The binder covers a surface of a PadR family transcriptional regulator made of helices, neighbouring strands and an arginine-rich loop. It is a minibinder of 64 residues with two helices.

Target sequence: MARAPNTSPQAIKLFSAMVSGANQWRHGYDLMQASGLKSGTLYPLLIRLTESDLLESQWSETEGGRPRARQVYRLTKNGISFASSLLAEECVRDLFKPVASP

Starting binder: GPGPSSEEDIREIIHTLNIIKALRKYLRRLIKQGDIRMARIVAKKLRERIAQYRALKAAFAAAQ

Structure prediction before any mutation:
Amino acid sequence: MARAPNTSPQAIKLFSAMVSGANQWRHGYDLMQASGLKSGTLYPLLIRLTESDLLESQWSETEGGRPRARQVYRLTKNGISFASSLLAEECVRDLFKPVASP
Amino acid sequence: GPGPSSEEDIREIIHTLNIIKALRKYLRRLIKQGDIRMARIVAKKLRERIAQYRALKAAFAAAQ
């Protein structure tokens, strides 16, 4: 019944990249660089998160409406809330992982 | 064409092609899994990206 596609390691990487500049619209290529995710992982995730109302997307208009527009993304208000809670929970969980030792 | 803007246009064309490849792969997976609702959404997004790709190529060619 409950699915958690929005809490995957890949989603955590993307949210980590987007939280510090949450009000800024960002191109997918920039998100690849900031998150370390490749296009094959990133773009399905962007669609799923947009469908969950955690992200919003729009076409970035160039002057004159020419076809040089790029898709840009940012967190919705719900997305900021969700990402903040998830990242805080991940930080706590990480504190209880076994410490790597010789 | 002119330096940095021509390079940016080419980069965007290549990036859009990579998106199309990624979405085709995802769509095939969704169909195999029987996730019809998400498959329809992804198919719509894929058609949009193909249209974007064609428009970007046409604009680049016209500017040459």

Nothing here is measured in a lab: the structures are computed, and each outcome is a model's judgement of the interface.

## Positions 8, 12 and 56

What follows from changing the binder's E to N at position 8, E to Q at position 12 and L to I at position 56? The modelled interaction gets far weaker, with no reliable placement of the binder. In the starting design, E8 and E12 on the first helix form salt bridges with target R70, while L56 on the second rests against target R68. Losing both charges may matter, but no change is isolated.

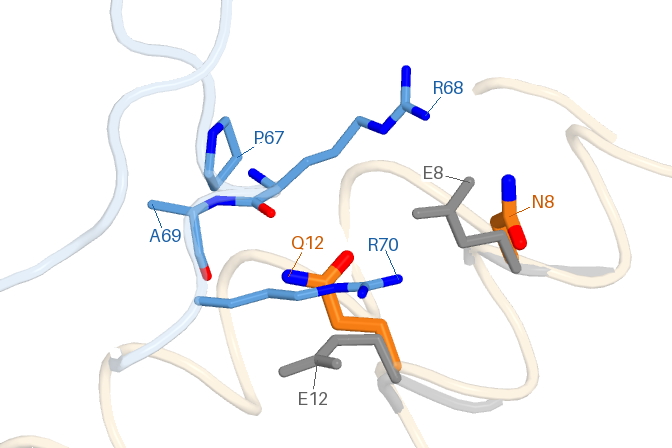
E to N at position 8 and E to Q at position 12 are overlaid on the earlier pose near R68 and R70, with old side chains gray, new ones orange and target residues blue. In every panel, a dashed line is a polar contact in that particular model; the discussion ignores those that don't recur across predictions.

## Positions 8, 15 and 42

How do E to F at position 8, H to I at position 15 and V to M at position 42 fare? They are predicted to be severely damaging, and the pose becomes uncertain. Binder H15 normally packs against target Y29 and Y43 and hydrogen-bonds to Y43, a bond isoleucine cannot make. E8's salt bridge is also removed and V42's fit against target I47 is altered, so the cause is open.

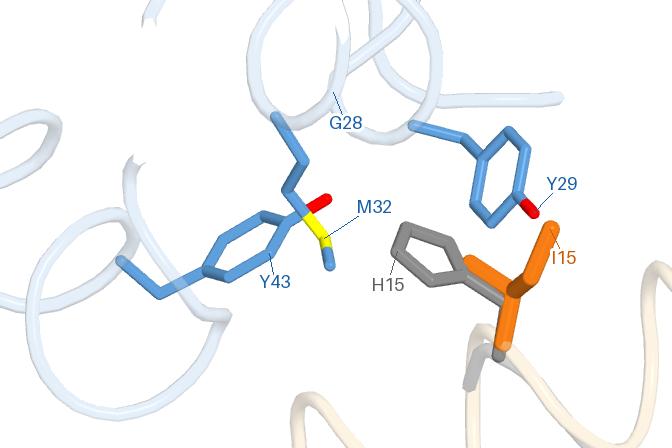
H to I at position 15 is overlaid on the earlier pose beside target Y29 and Y43.

## Position 55

What does A to Y at position 55 do? It outperforms the starting design in silico and becomes the running best. Alanine on the second helix has no steady contact, whereas tyrosine reaches target P67. Aromatic rings often pack well against proline, which may explain the gain.

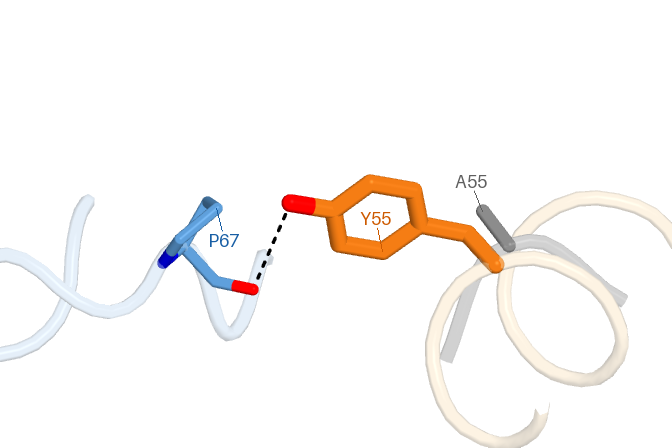
A to Y at position 55 is shown with target P67.

## Position 9

And D to L at position 9? Predicted affinity is far lower, and the change is dropped. Binder D9 forms salt bridges with target R66 and R68; with leucine, the model finds no dependable pose. This suggests that the acid anchors the first helix to the loop.

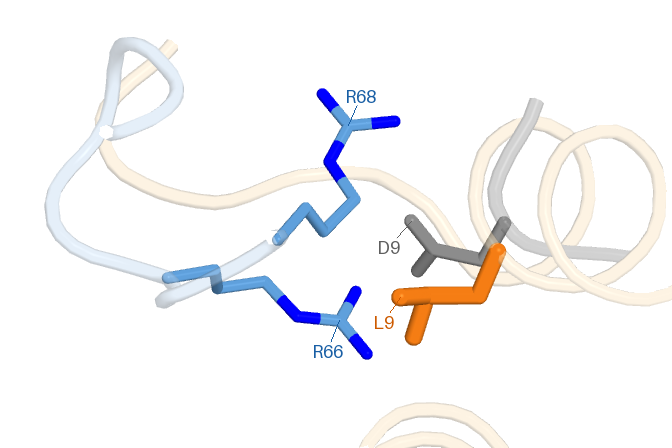
D to L at position 9 is overlaid on the earlier pose beside target R66 and R68.

## Position 6

How does S to D at position 6 compare? It is predicted to be advantageous and joins the running best. Serine makes no lasting contact, but aspartate forms a salt bridge with target R66. That apparently outweighs a lost hydrogen bond between binder Y26 and target R48.

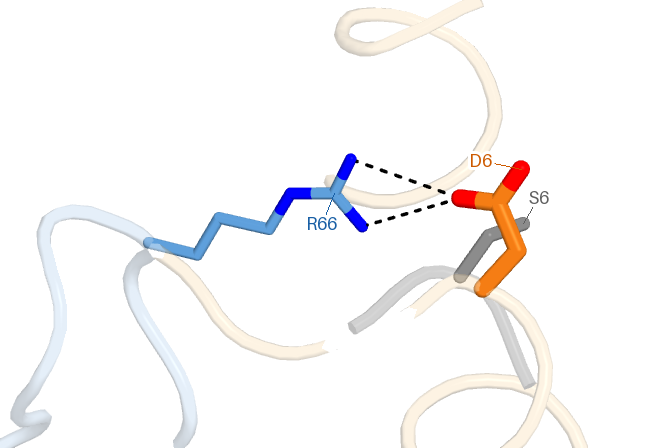
S to D at position 6 is shown with target R66.

## Positions 5, 49 and 52

What comes of S to E at position 5, R to F at position 49 and Q to N at position 52? The modelled interaction gets stronger, and all three are kept.

Where serine only grazes target R66, E5 packs against it, forms a salt bridge, and adds a backbone hydrogen bond to target R68. On the second helix, F49 trades arginine's hydrogen bonds to target Q71 and Y73 for packing against Y43 and Q71, still touching W59. N52 keeps glutamine's contacts with target W59 and the A69 backbone, and adds packing on A69. Binder Y26, K45 and E48 also gain hydrogen bonds. This design cannot apportion the credit.

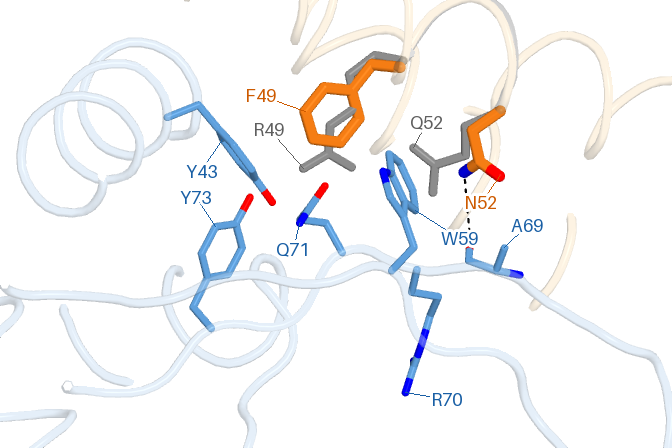
R to F at position 49 and Q to N at position 52 are shown among target Y43, W59, A69 and Q71.

## Position 8

What about E to W at position 8? It is predicted to be tolerated, leaving the running best unchanged. By now E8 packs on target R68 instead of pairing with R70. Tryptophan only brushes R68, so that packing seems dispensable.

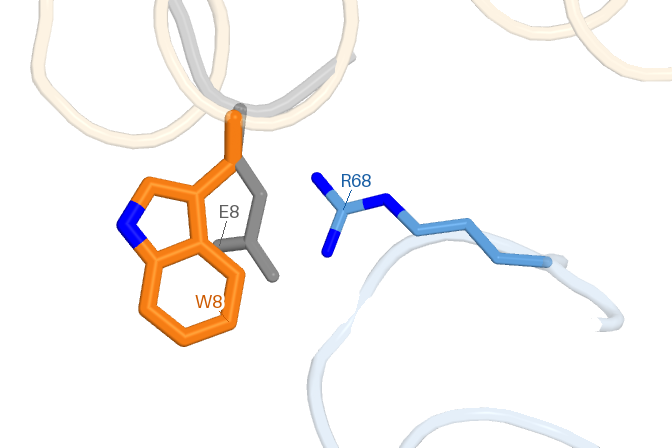
E to W at position 8 is shown with target R68.

## Position 5

Does E to Q at position 5 matter? Predicted affinity is about the same, and E5 stays. Glutamine loses the steady contacts with target R66 and R68, perhaps harmlessly because binder D6 and D9 already supply negative charge there.

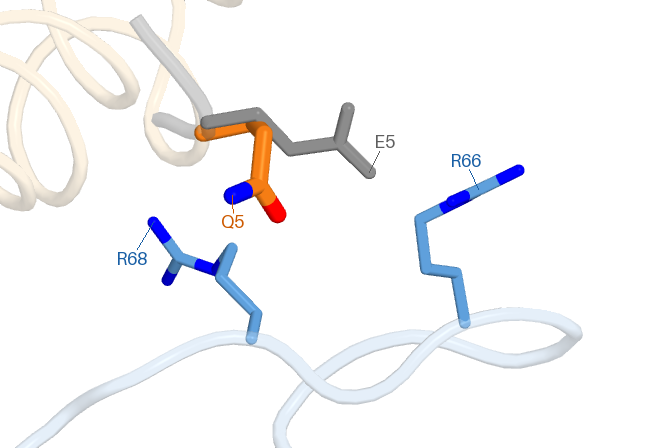
E to Q at position 5 is shown with target R66 and R68.

## Position 49

Where does F to L at position 49 lead? It underperforms in silico, so F49 remains. Phenylalanine packs against target Y43, W59 and Q71, while leucine just skims W59, and neighbouring binder E48 loses its hold on W59 too. Hydrophobicity alone seems insufficient without the ring's size and flat face.

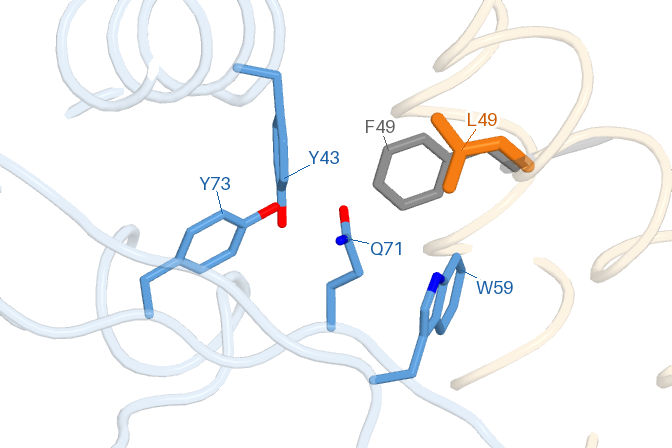
F to L at position 49 is shown among target Y43, W59 and Q71.

## Positions 5, 41 and 63

What happens with E to F at position 5, I to Y at position 41 and A to L at position 63? The combination is expected to hurt and is set aside. F5 scarcely reaches target R66, and L63, near the binder's end, loses alanine's contact with it. Y41 adds target I47 to its E51 contact, but binder V42 leaves I47 and K45 loses its bond to target Q71. No single change can be blamed.

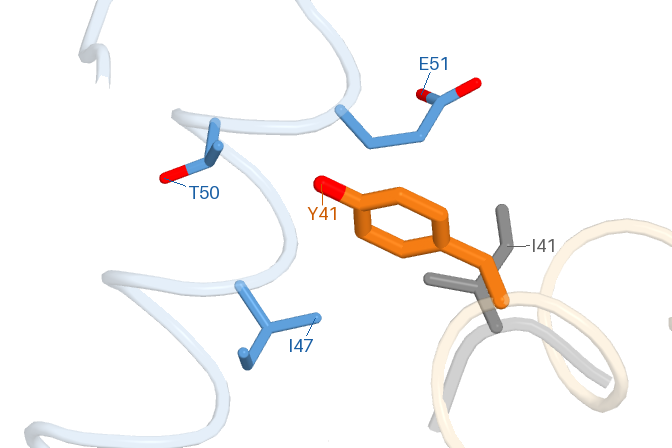
I to Y at position 41 is shown with target I47 and E51.

## Position 55

How does Y to M at position 55 turn out? The modelled interaction holds level, and Y55 stays. In the running best, tyrosine only lightly touches target P67 and A69, and methionine makes no steady contact. The ring's earlier benefit may have faded as other contacts formed.

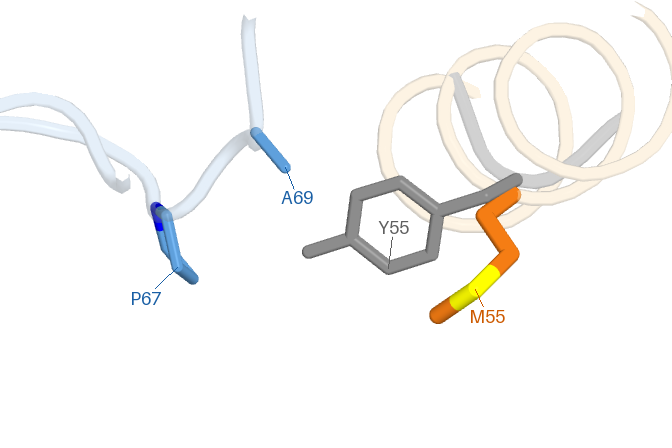
Y to M at position 55 is shown with target P67 and A69.

## Positions 9, 41 and 60

What of D to Q at position 9, I to N at position 41 and F to N at position 60? Predicted affinity is much lower, and none is kept. Q9 loses both salt bridges, and binder E5 and D6 lose theirs to target R66. N41 gains a hydrogen bond to target E51, while N60 gives up a faint contact with R66. The collapse of charge pairing is a plausible cause, though position 9 does not change alone.

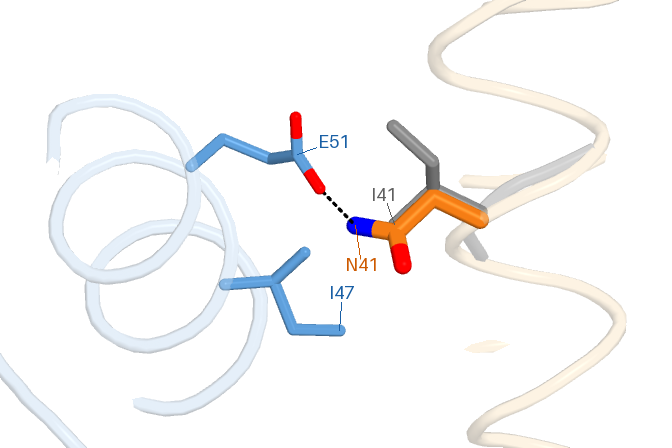
I to N at position 41 is shown with target I47 and E51.

## Positions 9, 15 and 41

How do D to E at position 9, H to L at position 15 and I to M at position 41 compare? Together they underperform the running best in silico and are dropped. The longer E9 pairs with target R66 but no longer R68. L15 packs on target Y29 and M32, abandoning Y43 and its hydrogen bond, while M41 still meets target E51. Either loss could contribute.

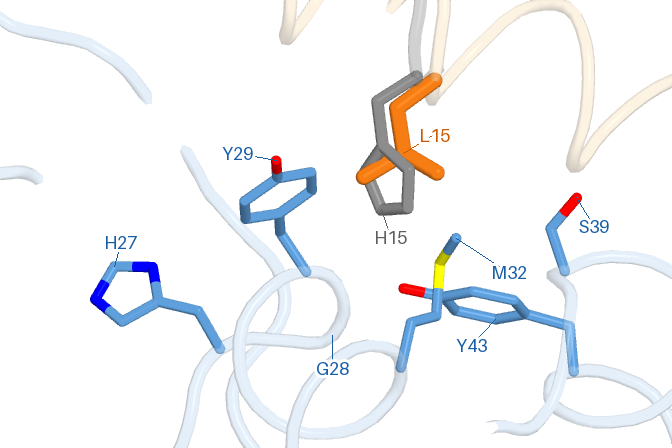
H to L at position 15 is shown among target Y29, M32 and Y43.

## Position 5

What does E to S at position 5 bring? It is predicted to be tolerated, with no gain to carry forward. Serine gives up target R66 but hydrogen-bonds to R68 through both backbone and side chain. This reversal suggests that the earlier triple change owes its gain mainly to position 49, position 52 or both.

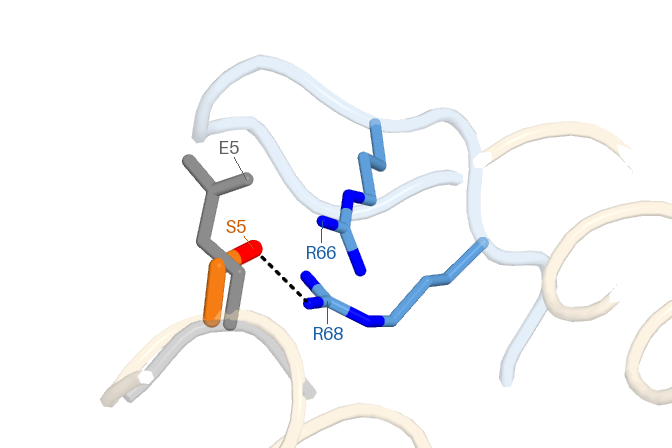
E to S at position 5 is shown with target R66 and R68.

## Position 5

And E to D at position 5? The design performs comparably in silico, so E5 is retained. The shorter acid keeps the packing on target R66 and the backbone bond to R68 but lacks the salt bridge, which again looks optional.

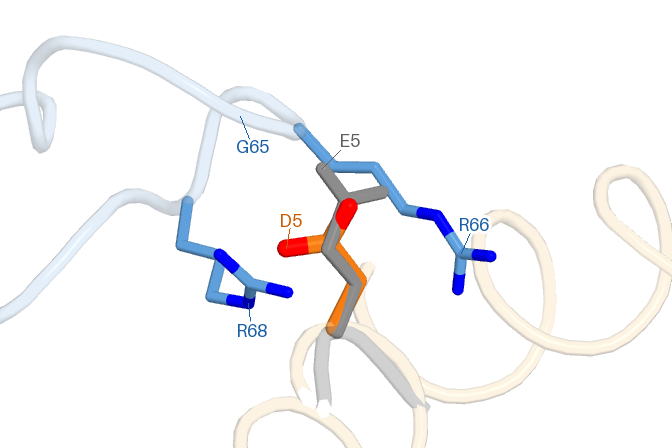
E to D at position 5 is shown with target R66 and R68.

## Position 8

What results from E to S at position 8? It is expected neither to help nor to hurt, and E8 stays. Serine replaces packing on target R68 with a hydrogen bond, while binder E5 loses its backbone bond there. Small and large side chains both seem to fit.

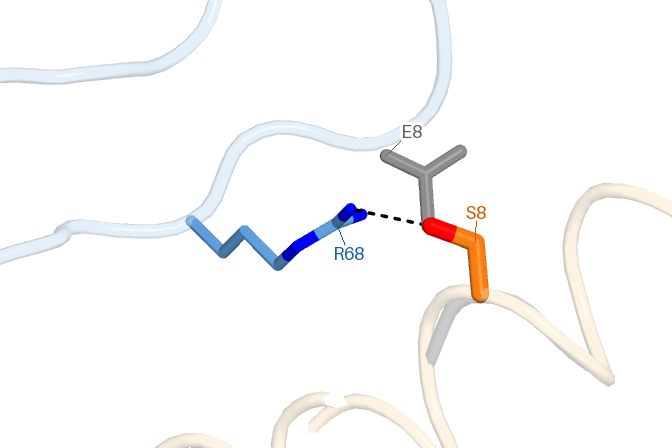
E to S at position 8 is shown with target R68.

## What the predictions favor

The best design overall carries E5, D6, F49, N52 and Y55. It far outperforms the start in silico, with a confidently modelled interface.

Best binder: GPGPEDEEDIREIIHTLNIIKALRKYLRRLIKQGDIRMARIVAKKLREFIANYRYLKAAFAAAQ

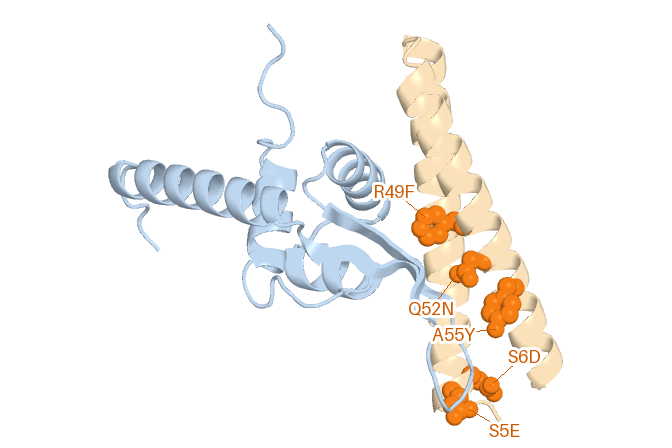
The whole final complex shows the target in pale blue and the binder in pale orange, with changed side chains as orange spheres.

The predictions favor acids facing the target's R66 and R68, above all aspartate at binder position 9, supported by another at 6. They also favor phenylalanine over leucine at 49, against target Y43, W59 and Q71, with N52 alongside.

Binder E12 by target R70, H15 by Y43, and hydrophobic I19, L23 and V42 over Y43 and I47 complete the core contacts, though none is tested alone. Positions 5, 8 and 55 accept some variety once the rest is in place. The changes to avoid are removing the charge at 9 and shrinking the side chain at 49; replacing E12 or H15 also calls for caution.